A nanobody against bacterial ribosomal protein bS18

A surface rich in arginine and lysine poses a double problem: its charges need partners or water, while the hydrocarbon stems beneath them and the nonpolar residues between them favor burial. The site considered here, on the small ribosomal subunit protein bS18, presents this mixture along a helix and its neighboring loops. All structures and effects described are computed predictions, and binding has not been measured.

The target sequence is: MKRDRRRSRRRVCSFCVDKVEHVDYKDVGKLRRYITERGKILPRRISGNCAKHQRQVTIAIKRARMIALLPYTAE

The starting nanobody is: QVQLVQSGGGLVQAGGSLRLSCAASVRLDDLLLMGWYRQAPGKQRELVADISVDGSTLYADSGKGRFTISRDNAKNTVYLQMNRLKPEDTAVYYCHADLFDDIDDIAWGQGTQVTVSS

Numbering is sequential along each chain, without an antibody scheme, and mutations always refer to the binder. Initially, the binder's CDR1 leucines cover the target helix around Ile59 and Met66, CDR2 pairs aspartates with target Arg55 and Arg63, and CDR3 reaches target Lys62 and Ile41. Each variant is made from the running best and compared with it.

D104K/I106V is predicted to be neutral. In CDR3, Lys104 rests against target Tyr72, which the aspartate only grazed, while neither residue at 106 makes lasting contact. This edge of the interface seems to tolerate charge reversal.

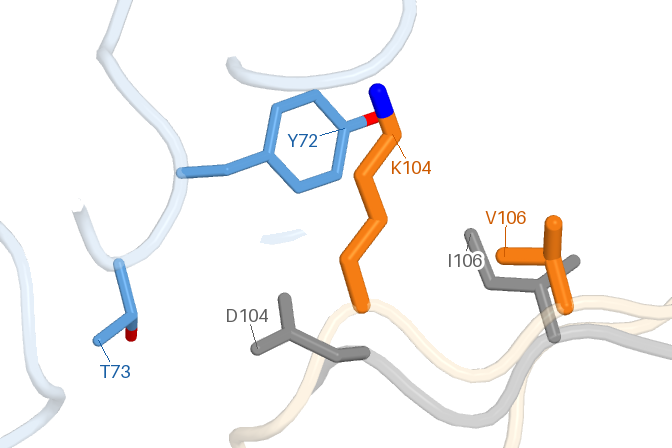
D104K/I106V beside target Tyr72 and Thr73, with old side chains gray, new ones orange and target residues blue. These views use one predicted model apiece and draw its polar contacts as dashes; a bond that most other predictions lack is treated as absent in the text.

S52T/H96W/L99S also leaves predicted affinity about unchanged. Thr52 in CDR2 still touches target Ile59, Trp96 in CDR3 replaces histidine against target Met66, and Ser99 retains the backbone hydrogen bond to target Lys62. Contacts gained and lost elsewhere may cancel, and the starting design remains the running best.

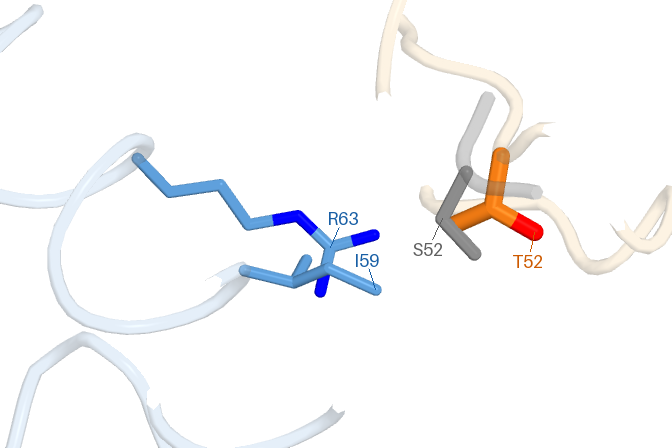
S52T with target Ile59 and Arg63.

S56Y/I103P is predicted to bind worse, and the complex cannot be modelled reliably. Ser56 in CDR2 had hydrogen-bonded to target Arg63 through both backbone and side chain, and Ile103 had touched target Ile41. Tyrosine may be too large to reproduce the serine's geometry, or proline may restrict CDR3.

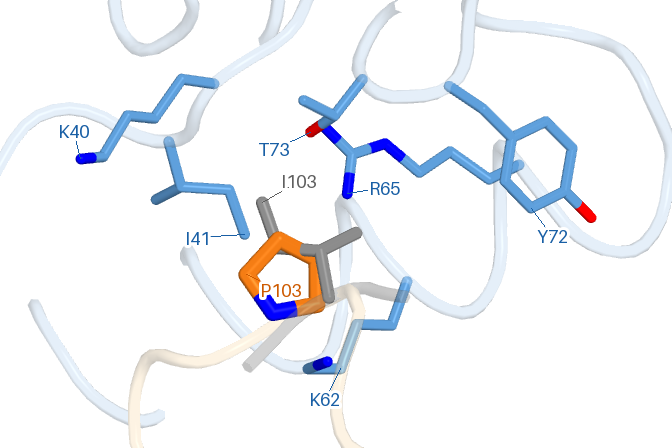
I103P with target Lys40, Ile41, Lys62 and Arg65.

L33W/L58M is expected to reduce affinity sharply and yields no dependable structure. Leu33 in CDR1 had lain against target Arg63 and Met66, and Leu58 in CDR2 against target Tyr25 and Arg63. Both replacements are hydrophobic, which points to shape as the difficulty.

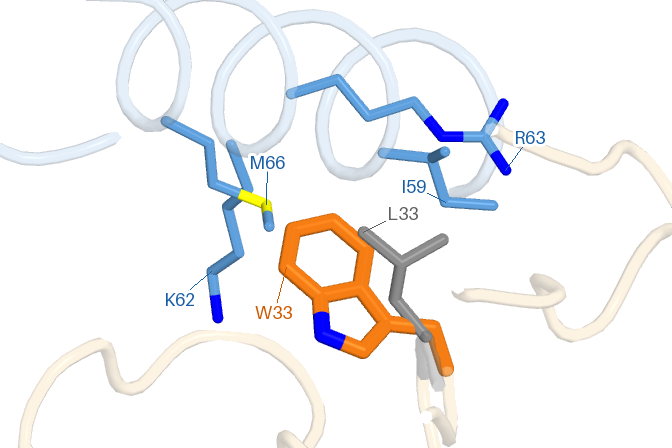
L33W among target Ile59, Lys62, Arg63 and Met66.

The CDR2 pair D54W/T57E is predicted to be deleterious, with the binding mode left uncertain. Tryptophan cannot replace the salt bridge from Asp54 to target Arg55, and a new carboxylate at 57, where threonine only brushed target Arg63, apparently fails to compensate.

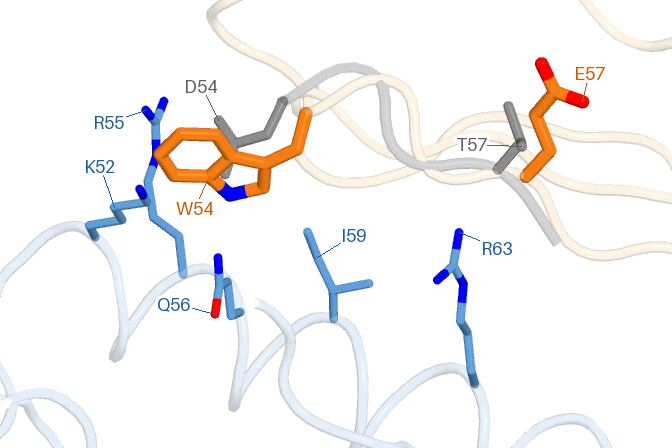
D54W/T57E near target Arg55, Ile59 and Arg63.

L32I/S52I/L99V is predicted to bind much worse, again without a trustworthy arrangement. The original residues had met target Thr58, Ile59 and Lys62. Each replacement branches at the beta carbon, and bulk so near the backbone may crowd the approach to the helix.

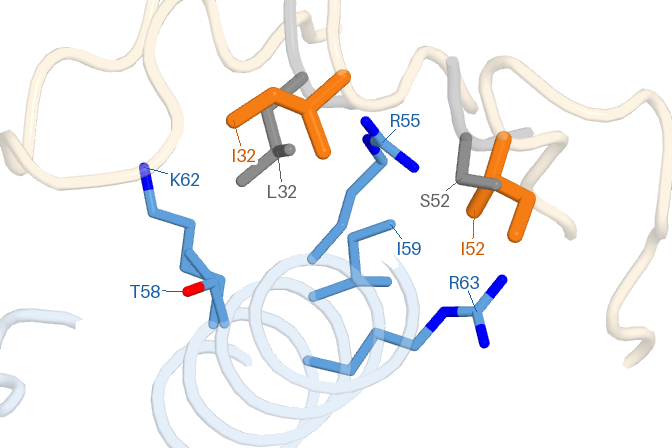
L32I and S52I with target Thr58, Ile59 and Lys62.

L99S/D101E/D104A, all in CDR3, is expected to enhance affinity and becomes the running best. Ser99 keeps its backbone bond to target Lys62, and Glu101 adds another where aspartate had no lasting contact. Ala104 gives up glancing contacts with target Tyr72 and Thr73, while binder Trp108 reaches target Met66. The loop may now sit better around the lysine, although no single mutation can be credited.

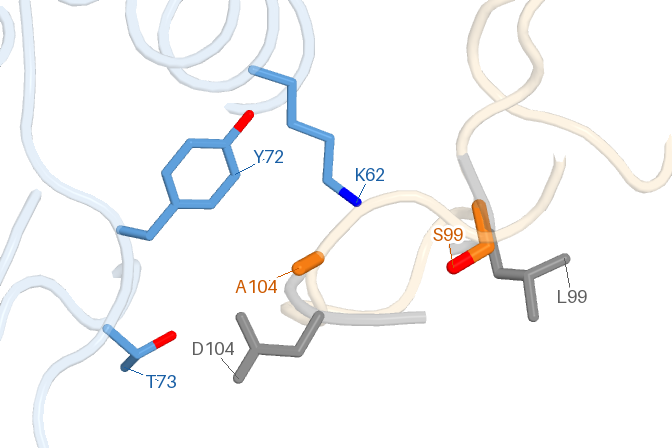
D104A and L99S with target Lys62, Tyr72 and Thr73.

A large loss of affinity is predicted for L32N/L58I, whose placement is unresolved. Asparagine puts a polar amide where Leu32 covered target Arg55, Thr58, Ile59 and Lys62, and isoleucine reshapes the contact with target Tyr25 and Arg63. Either could be responsible.

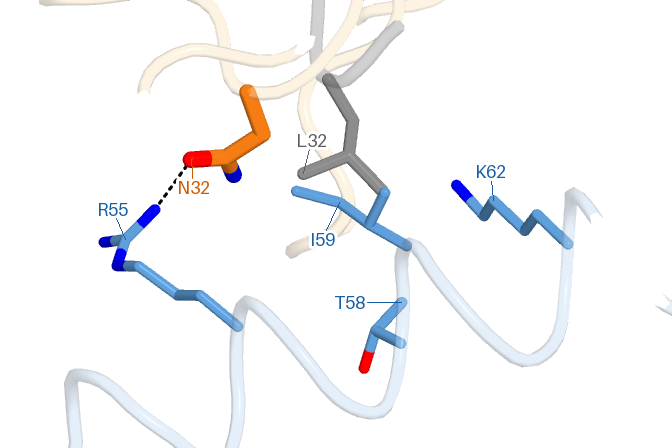
L32N with target Arg55, Thr58, Ile59 and Lys62.

H96W/D102N is predicted to be beneficial and is carried forward. Trp96 offers target Met66 a broader ring, a good partner for a polarizable thioether. Asn102 gives up the aspartate's salt bridge to target Arg65 but keeps the side-chain hydrogen bond to the backbone of target Ile41 and adds a backbone-to-backbone bond there. Framework Tyr37 also gains a hydrogen bond to the Met66 backbone. Since H96W earlier appeared in a neutral variant, its benefit, if any, may depend on context.

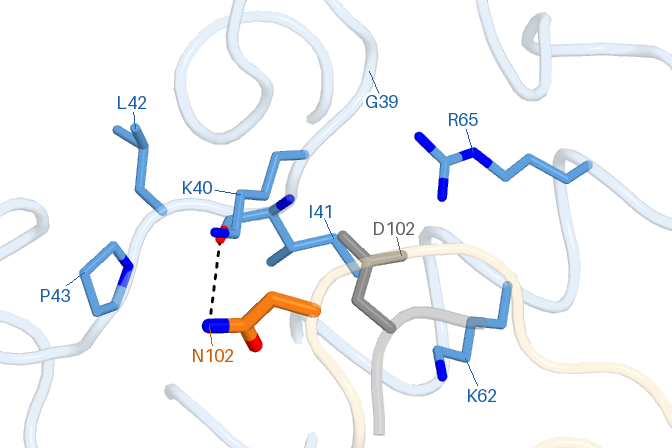
D102N with target Lys40, Ile41, Lys62 and Arg65.

Changing the same positions again, W96Y/N102T is predicted to bind worse. Tyr96 still meets target Met66, and Thr102 preserves the backbone pairing with target Ile41, but the side-chain hydrogen bond disappears. Threonine's shorter reach or the smaller ring could account for the decline.

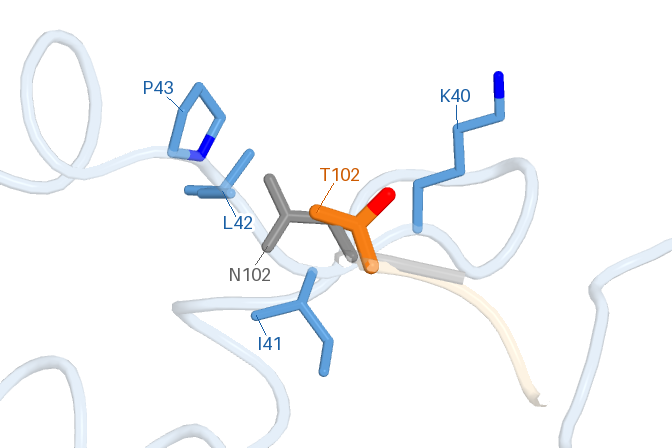
N102T with target Lys40, Ile41, Leu42 and Pro43.

L33N/S52R/S99N is predicted to be strongly deleterious, and no reliable complex emerges. Asn33 removes nonpolar cover from target Lys62 and Arg63, while Arg52 brings bulk and positive charge beside target Ile59 on an already basic helix. These seem likelier causes than Asn99, since that position had bonded to Lys62 through its backbone.

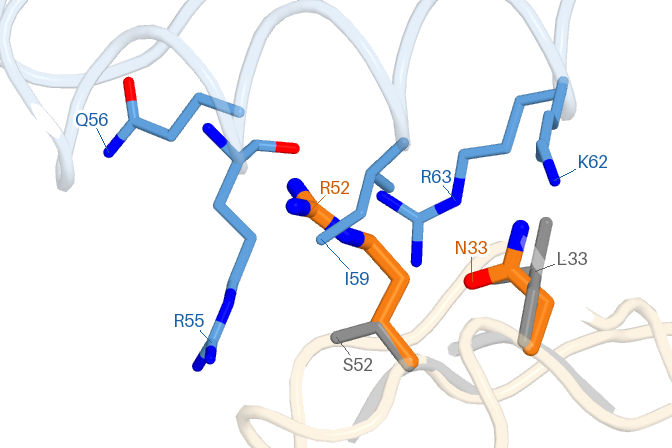
S52R and L33N laid onto the earlier design's pose, with target Ile59, Lys62 and Arg63.

L32D/L58V is expected to reduce affinity greatly. Asp32 forms a salt bridge with target Lys62 but abandons Thr58 and Ile59, while Val58 still touches target Tyr25 and Arg63. Elsewhere, the binder's Asp54 loses its salt bridge and Asn102 its backbone pairing. The new ion pair appears poor compensation for these disturbances.

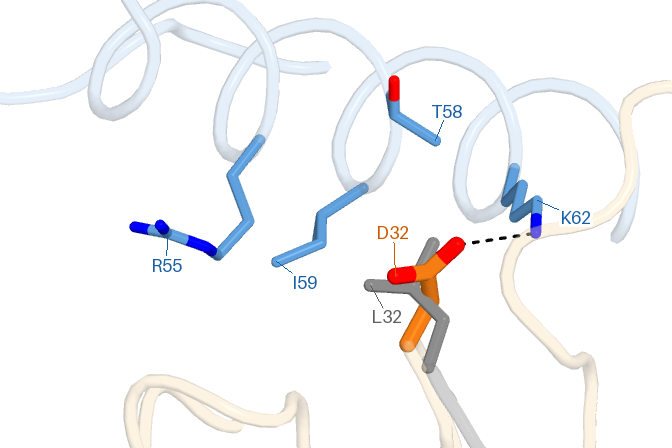
L32D with target Arg55, Thr58, Ile59 and Lys62.

In CDR1, L31F/L32A is predicted to bind better and becomes the running best. Position 31 makes no persistent contact before or after, and Ala32 only skims target Ile59 and Lys62, yet binder Ile103 gains a backbone hydrogen bond to Lys62. The local contacts do not explain the gain; a small, uncharged residue at 32 may let CDR3 settle.

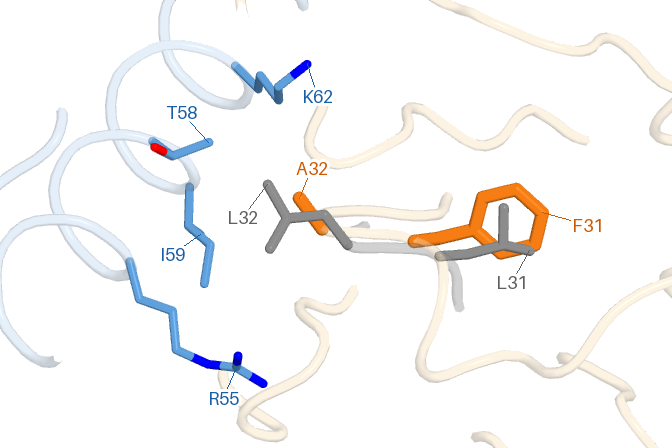
L32A and L31F with target Arg55, Thr58, Ile59 and Lys62.

L58F/N102D/I106V is predicted to bind far worse. Phe58 extends its contacts to target Ile67, and Val106 loses marginal ones with target Met66 and Tyr72. Asp102 recovers the salt bridge to target Arg65 but loses the backbone pairing with Ile41, and the bond from binder Ile103 to Lys62 also goes. Backbone bonding may matter more here than the ion pair.

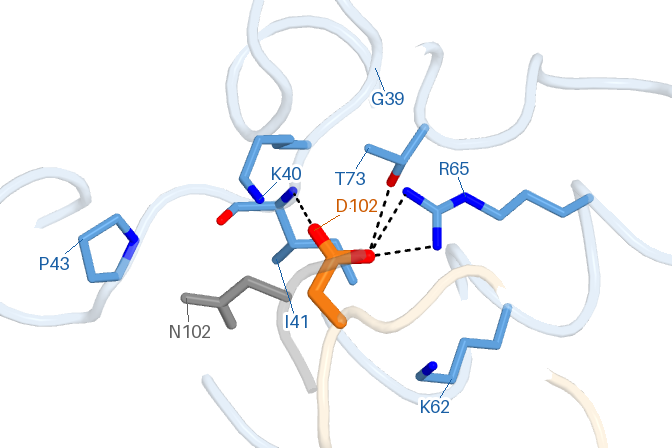
N102D with target Lys40, Ile41, Lys62 and Arg65.

For D50Y/L58R/I103L, affinity is expected to fall steeply, and the docking is uncertain. In CDR2, Tyr50 removes the salt bridge to target Arg63, and Arg58 introduces a like charge beside that arginine, a plausible source of repulsion. Leu103 also alters the side chain that lay against target Lys40.

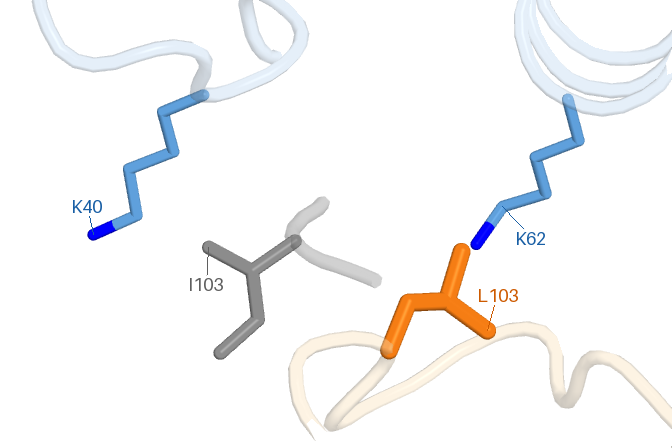
I103L laid onto the earlier design's pose, with target Lys40 and Lys62.

A32L/W96V is predicted to be highly deleterious. Leu32 regains its broad contact with the target helix, while binder Phe100 loses target Arg55. Val96 still touches target Met66 but offers much less surface than tryptophan. Leucine was present in earlier running bests, so losing the ring is a reasonable suspect, though its effect is not isolated.

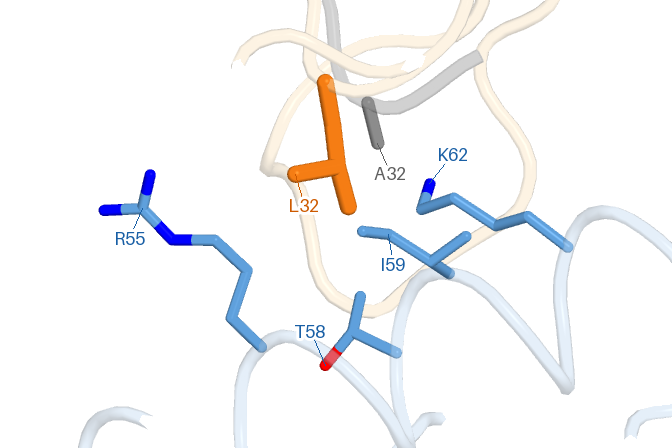
A32L with target Arg55, Thr58, Ile59 and Lys62.

The best design overall carries L31F/L32A/H96W/L99S/D101E/D102N/D104A. It is predicted to bind far better than the start, with moderate confidence in the modelled interface.

Its sequence is: QVQLVQSGGGLVQAGGSLRLSCAASVRLDDFALMGWYRQAPGKQRELVADISVDGSTLYADSGKGRFTISRDNAKNTVYLQMNRLKPEDTAVYYCWADSFENIADIAWGQGTQVTVSS

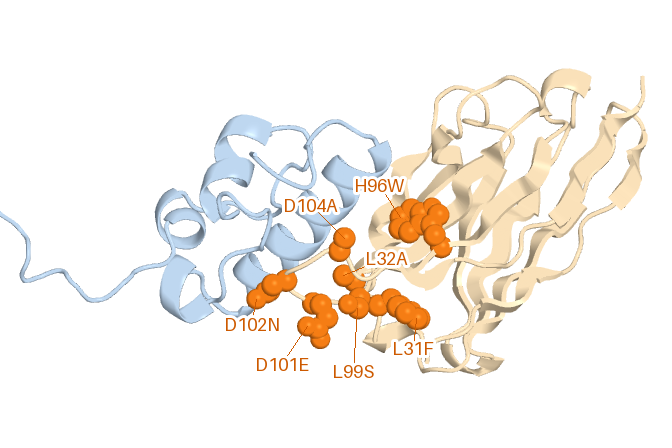
The final complex, with the target pale blue, the binder pale orange and side chains that differ from the start as orange spheres.

For this target, the predictions favor a binder that satisfies charges at particular places and closely follows the surface between them. Binder Asp50, Asp54 and Asp98 supply carboxylates to target Arg63, Arg55 and Lys62, respectively, and the small Ser56 adds hydrogen bonds to Arg63. CDR3 engages Lys62 through the backbone at 99, 101 and 103, and an asparagine at 102 suits the backbone of target Ile41. Binder Trp96 and Tyr37 cover target Met66, leucines at 33 and 58 flank Arg63, and small, uncharged residues suit 32 and 52.

The predictions argue against bulk or positive charge at binder positions 50 to 58, against replacing Leu33 or Leu58, and against gaining a salt bridge at the expense of backbone hydrogen bonds. Because the mutations come in groups, these preferences are firmer for the combinations than for any one residue.